# Substitutions in a minibinder for an Nlp family regulator

The target is an Nlp family transcriptional regulator from Rhodospirillales, possibly a single domain of it.

Target sequence: MALANQHPEDVKAAVRKTGITLTALGIRAGIPGATVRKCLYTPCPKGNRVVADYLGLDLFALWPEWYDRDGNRLSSRSRKTSAARSAGHRQKAAAA

Starting binder: REEARREREREERYERADRRFARIYDRLWERFRRRRGDPESEEDEEYLQDKFDDKFFEAYRRHVPGDDLNPTEEMLERIYDEVAEAL

Backbone model:
Amino acid sequence: MALANQHPEDVKAAVRKTGITLTALGIRAGIPGATVRKCLYTPCPKGNRVVADYLGLDLFALWPEWYDRDGNRLSSRSRKTSAARSAGHRQKAAAA
Amino acid sequence: REEARREREREERYERADRRFARIYDRLWERFRRRRGDPESEEDEEYLQDKFDDKFFEAYRRHVPGDDLNPTEEMLERIYDEVAEAL
């Protein structure tokens, strides 16, 4: 079973219901508004953390396709190239 | 011993890529907005930008592999052209 990310429109609505624009959220957090917008459609770790923290939600609650329950990037098949570089090196280099 | 360093370096690459993307995206959005005429309110602008985002990132995902952090400016311009024709 594949969990589904929140739709970008739902996340946008959640932010806007608090009374600010996506651009304003970016300004408050010190990242570009474009990053806030992009992170709703494709993994952008810093933007994703900003949005999740603002909404008081876990990364997994918003983007279970991109993050595990601990908030680490997934090494799933669909995320393998970006996450595999991290996860693969950690697993193989653990022998010290 | 090098894994923590590699994770920081990857995060820095994401952040640099995001800032570069943001500069280009802002230019393309401004171009689109000017072509459509300046929105009368912040709410109208956000609505227009939502429409632009949906088409832009739909096309982005078709042209840019999920692991490509730094699509070329030429690629982003091509994505813009598709969006401008669709809207």
């Amino acid at each position: 079973m594949a969990l589904a990310n929140q739709h970008p429109e739902d996340v946008k609505a959640a932010v806007r219901k608090t009374g600010i624009t996506l651009t304003a959220l970016g300004i408050r957090a010190g990242i570009p508004g474009a990053t806030v917008r992009k992170c709703l459609y494709t993994p952008c770790p810093k933007g994703n953390r900003v949005v999740a923290d603002y909404l008081g939600l876990d990364l997994f609650a918003l983007w279970p396709e991109w993050y595990d329950r601990d908030g680490n990037r997934l090494s799933s098949r669909s995320r393998k190239t970006s996450a595999a570089r991290s996860a693969g090196h950690r697993q193989k280099a653990a022998a010290a | 011993r090098e894994e923590a360093r590699r994770e920081r370096e990857r995060e820095e690459r994401y952040e640099r890529a995001d800032r570069r993307f943001a500069r280009i995206y802002d230019r393309l959005w401004e171009r689109f907005r000017r072509r459509r005429g300046d929105p009368e309110s912040e709410e109208d602008e956000e609505y227009l930008q939502d429409k632009f985002d949906d088409k832009f990132f739909e096309a982005y995902r078709r042209h840019v592999p999920g692991d490509d952090l730094n699509p070329t400016e030429e690629m982003l311009e091509r994505i813009y052209d598709e969006v401008a024709e669709a809207l």

Every structure here, and every gain or loss in binding, is computed rather than measured.

## Step 1

Q: What are Y to E at position 14, D to A at 44 and G to E at 66 likely to do to the binder's affinity?

A: Likely enhance it. Loop position 66, previously out of contact, now rests against target P43 and forms a salt bridge with target R79. That plausibly outweighs the losses: binder position 14 gives up a hydrogen bond to target R73 and most contact with P45, and binder D18 loses its salt bridge to target K38. Position 44 makes no lasting contact either way. All three substitutions carry forward.

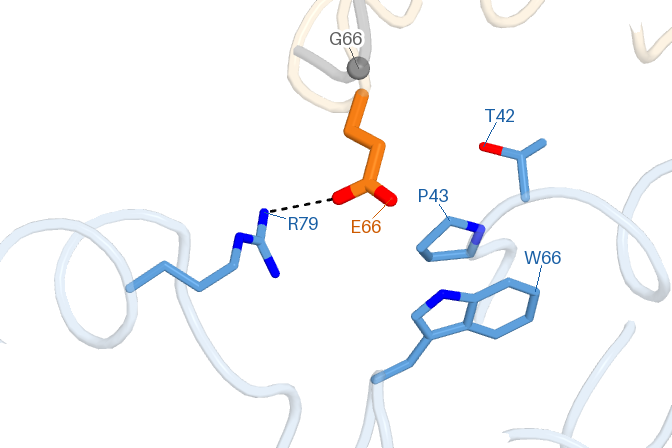
G to E at position 66 near target P43 and R79, with the old side chain gray, the new one orange and target residues blue. The close-ups each come from a single predicted structure, whose polar contacts are dashed; a bond that most other predictions lack is treated as absent in the text.

## Step 2

Q: Evaluate E to D at position 11, Y to S at 25 and D to L at 53: better binder, worse binder, or equivalent?

A: Predicted to be worse than the best design so far. In the binder's second helix, L53 still touches target R37 but cannot form aspartate's salt bridge. In the first, small S25 only grazes target A34, where tyrosine sat snugly. Position 11 stays out of contact. The pose shifts, and binder E46 and Q49 also lose bonds to target R37, suggesting that this arginine needs polar partners.

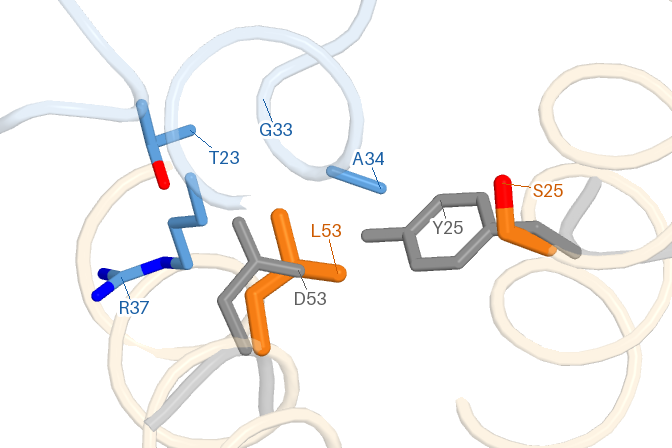
D to L at 53 and Y to S at 25 near target A34 and R37, with the old binder overlaid on the new pose.

## Step 3

Q: Is the variant with D to N at position 18 and E to K at 42 worth synthesizing for tighter binding?

A: Yes, it is predicted to bind better. Binder N18 brushes target T35 and C44, dropping aspartate's faint contacts with K38 and K46, while binder position 42 lets go of target T21. These contacts do not explain the gain. Both substitutions join the best design so far.

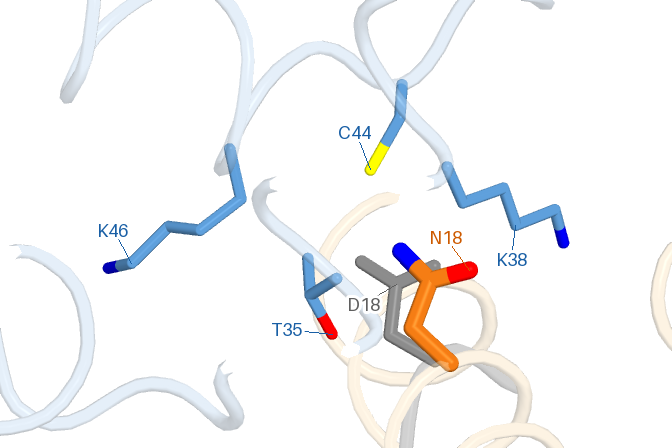
D to N at 18 among target T35, K38, C44 and K46.

## Step 4

Q: Rate E to N at position 14, Q to I at 49 and D to Q at 53: helps, hurts, or neutral?

A: Hurts badly in the prediction, which finds no reliable pose. Beforehand, binder Q49 hydrogen-bonds to target R37, and binder D53 bridges target K12 and R37. Isoleucine's side chain cannot hydrogen-bond and glutamine has no charge, so these losses seem likelier causes than replacing binder E14, which only skims target P45.

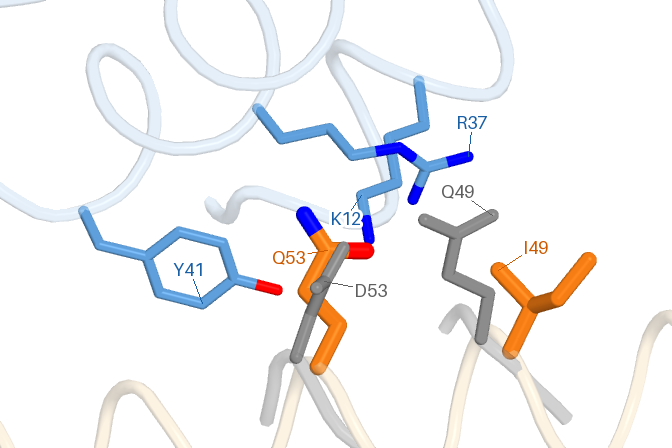
D to Q at 53 and Q to I at 49, overlaid on the earlier pose near target K12, R37 and Y41.

## Step 5

Q: What happens to binding with N to K at position 18 and F to L at 57?

A: It likely drops sharply, and no convincing pose emerges. Binder F57 normally lies against target K38 and Y41, and leucine may not replace that broad ring. Binder K18 could also bring positive charge near the target's lysines. Either might be responsible.

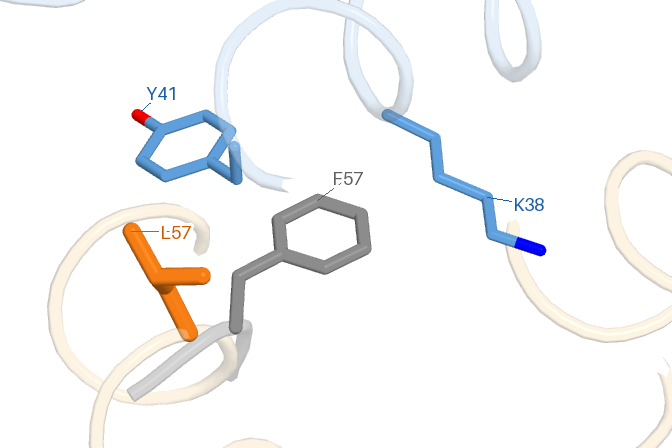
F to L at 57, overlaid on the earlier pose beside target K38 and Y41.

## Step 6

Q: What are E to V at position 14 and A to L at 22 likely to do to binding?

A: Likely diminish it greatly, leaving no trustworthy pose. Binder A22 fits against target P32, perhaps with too little room for leucine. Valine also removes the charge at the lightly engaged position 14, so crowding is only one possibility.

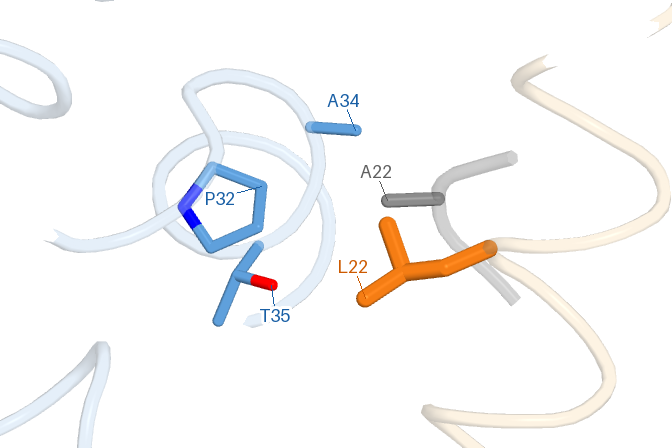
A to L at 22 near target P32, A34 and T35.

## Step 7

Q: Evaluate E to M at position 14, D to E at 54 and R to F at 61: better, worse, or equivalent?

A: A far worse binder, by prediction. Binder E54 remains near the like-charged target E9 but loses aspartate's hydrogen bond to target Y41. Binder F61 trades arginine's bond to that tyrosine's backbone for packing on target Y41 and T42. Binder M14 settles against target P45, yet the added nonpolar contact apparently cannot repay two lost hydrogen bonds.

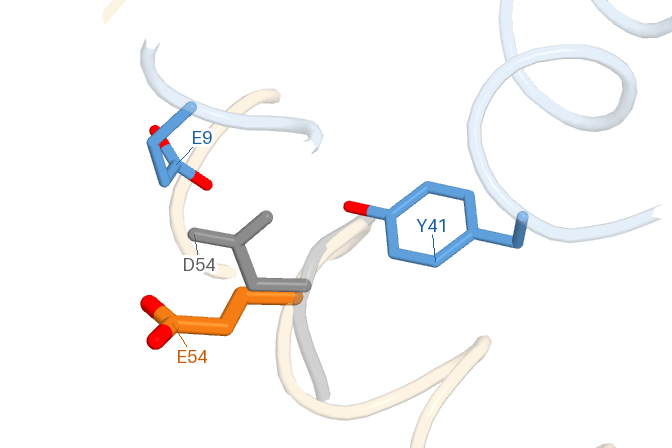
D to E at 54 near target E9 and Y41, with the old binder overlaid on the new pose.

## Step 8

Q: Is the variant with E to F at position 15 and Y to T at 60 worth synthesizing?

A: No, it probably binds much worse. Binder F15 lies against target I31 and K46 but forfeits glutamate's salt bridge to K46. Binder T60 no longer reaches target K38 as tyrosine did. The pose moves, and binder R61 loses its hydrogen bond to target Y41. Either substitution could drive this.

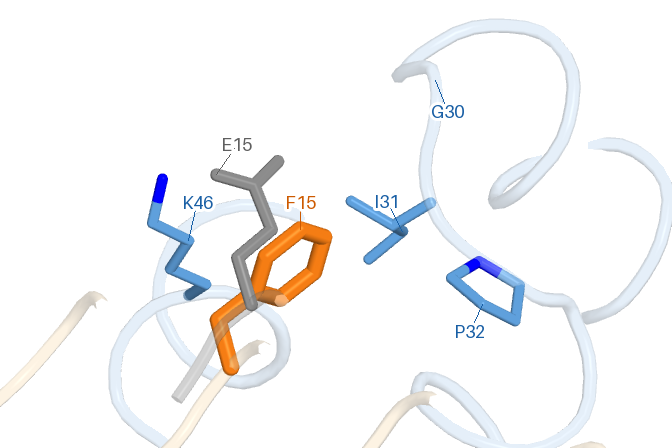
E to F at 15 near target I31, P32 and K46.

## Step 9

Q: Rate Y to N at position 25 and F to Y at 57: helps, hurts, or neutral?

A: Predicted to hurt severely. Binder N25 still meets target A34, and binder Y57 still meets target K38 and Y41. Binder Q49 does lose its hydrogen bond to target R37, but the contacts hardly account for so large a fall.

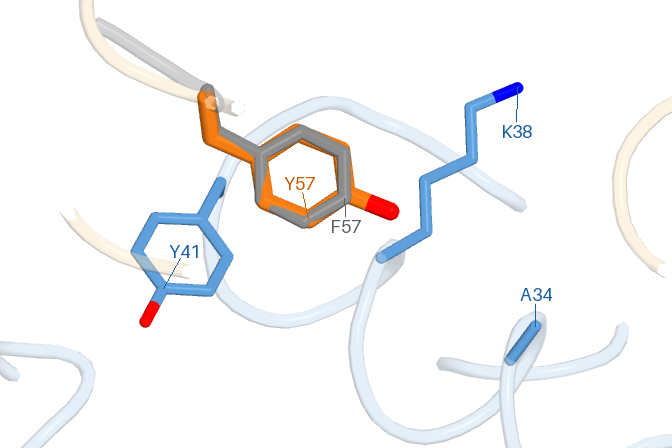
F to Y at 57 near target A34, K38 and Y41.

## Step 10

Q: What happens to binding with E to M at position 14, D to Y at 53 and F to D at 57?

A: It likely plummets, with no dependable pose. Binder position 53 loses the charge that pairs with target K12 and R37, and position 57 loses the ring that covers target K38 and Y41. The acid and the aromatic ring seem not to be interchangeable, although M14 clouds the comparison.

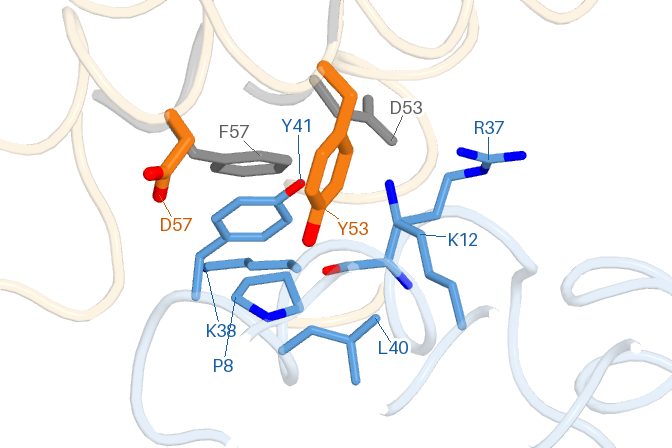
D to Y at 53 and F to D at 57, overlaid on the earlier pose near target K12, R37, K38 and Y41.

## Step 11

Q: What are Y to F at position 60 and R to F at 61 likely to do to binding?

A: Likely weaken it greatly. The pose shifts, and binder F60, lacking only a hydroxyl, loses contact with target K38. Binder F61 again lies against target Y41 and T42 without the backbone hydrogen bond. This end of the second helix appears to need its polar groups.

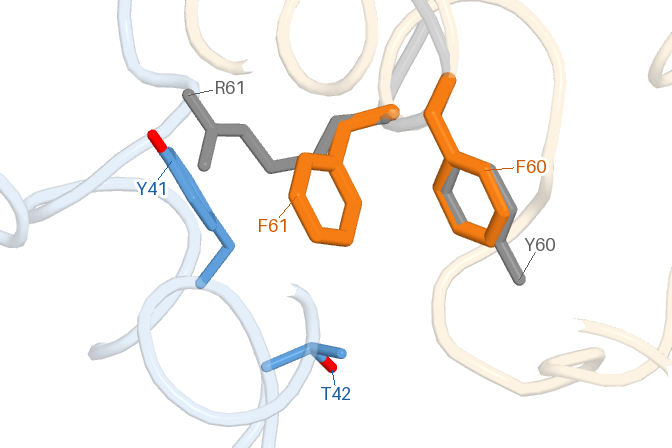
Y to F at 60 and R to F at 61 near target Y41 and T42, with the old binder overlaid on the new pose.

## Step 12

Q: Evaluate N to T at position 18, D to K at 50 and D to M at 54: better, worse, or equivalent?

A: Computed to be far worse. Binder D50 forms salt bridges with target K12, R16 and R37; lysine loses all three and brings positive charge to a positive patch, probably the main cost. Binder M54 gives up the hydrogen bond to target Y41, and binder Q49 leaves target R37. A new backbone hydrogen bond between binder T18 and target T35 does not compensate.

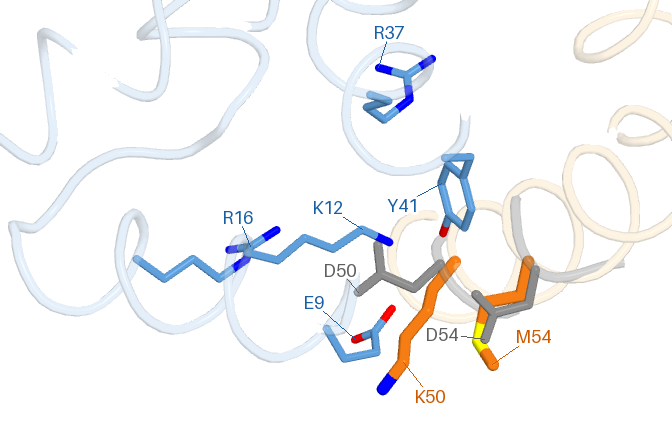
D to K at 50 and D to M at 54 near target E9, K12, R16, R37 and Y41.

## Step 13

Q: Is the variant with D to K at position 53 and Y to F at 60 worth synthesizing?

A: No, predicted binding is far weaker, and no credible pose appears. Binder K53 would face target K12 and R37, presumably turning attraction into repulsion. Binder F60 also featured in a large loss in step 11, so the blame may be shared.

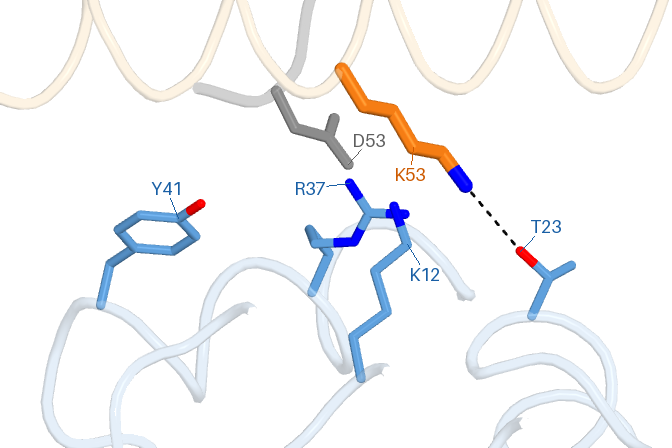
D to K at 53 near target K12, R37 and Y41.

## Step 14

Q: Rate E to H at position 46 and R to F at 61: helps, hurts, or neutral?

A: Hurts greatly, as modelled. Binder H46 sits against target T21, where glutamate only grazed T21 and R16. Binder F61 once more gives up the hydrogen bond to target Y41's backbone. Its recurrence in steep losses suggests that bond matters, though it is never changed alone.

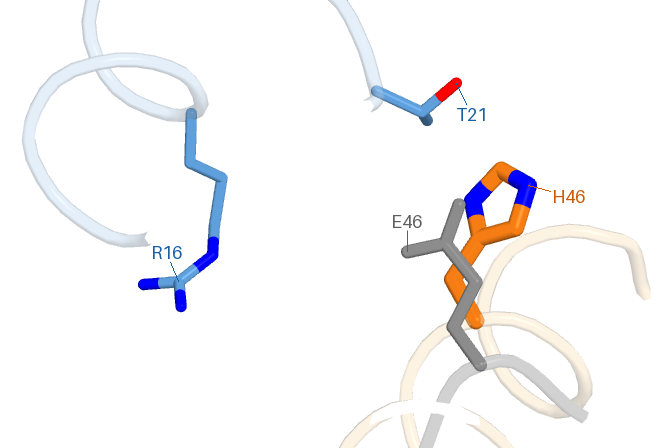
E to H at 46 near target R16 and T21.

## Step 15

Q: What happens to binding with R to H at position 1 and E to D at 14?

A: It likely goes up. Binder position 1 makes no lasting contact before or after, and the shorter D14 withdraws from its faint touch on target P45. The contacts offer no explanation. Both substitutions enter the best design so far.

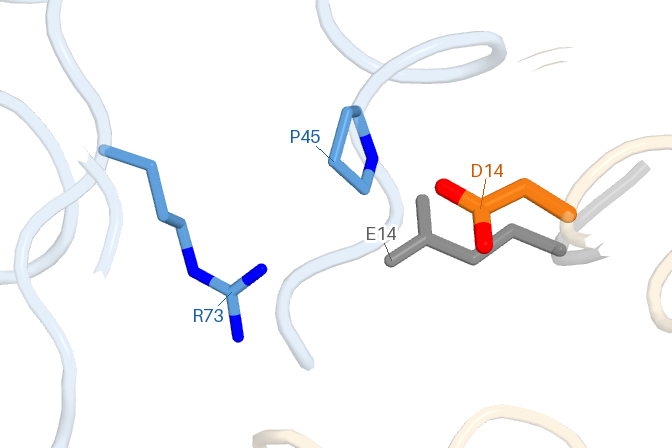
E to D at 14 near target P45 and R73.

## Step 16

Q: What are D to E at position 14 and Q to K at 49 likely to do to binding?

A: Likely diminish it greatly. Binder K49 replaces a hydrogen bond to target R37 with a like charge nearby. Binder D50 loses its salt bridge to target R37, and binder D53 loses its bridge to target K12, though binder D54 gains one there. Binder E14 touches target P45 but was tolerated earlier, making lysine the likelier cause.

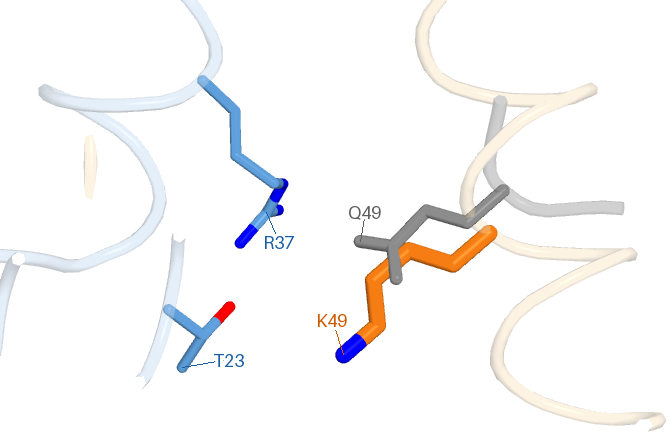
Q to K at 49 near target T23 and R37.

## What this target wants

The best design overall comes from step 15 and is predicted to bind far better than the start, with a confidently modelled interface. It carries H1, D14, N18, K42, A44 and E66.

Final sequence: HEEARREREREERDERANRRFARIYDRLWERFRRRRGDPESKEAEEYLQDKFDDKFFEAYRRHVPEDDLNPTEEMLERIYDEVAEAL

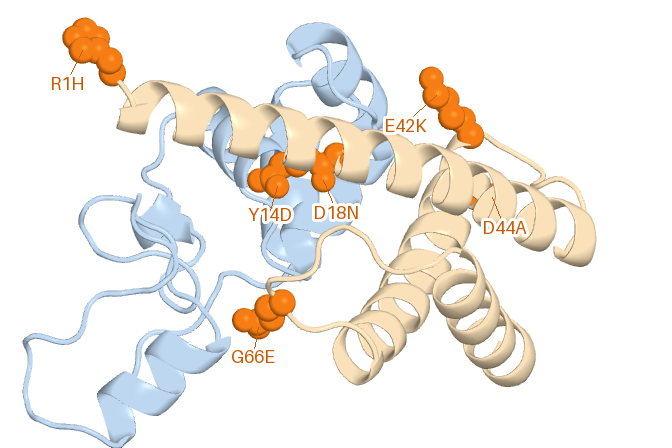
The final complex, with the target pale blue, the binder pale orange and side chains that differ from the start as orange spheres.

The predictions favor a second helix that offers acids, D50 and D53, to the target's positive K12, R16 and R37, with neutral, polar Q49 alongside. Around target K38 and Y41, they favor binder F57 for packing and D54, Y60 and R61 for hydrogen bonds. On the first helix, binder F21 meets target K38, small A22 meets target P32, and large Y25 covers target A34 and R37. In the loop, acidic E66 reaches target P43, R73 and R79.

Because substitutions come in groups, each position's role remains an inference. Still, the predictions argue against positive charge at binder positions 49, 50 and 53, bulk at 22, replacing the rings at 25, 57 and 60, and trading hydrogen bonds to target Y41 for nonpolar contact.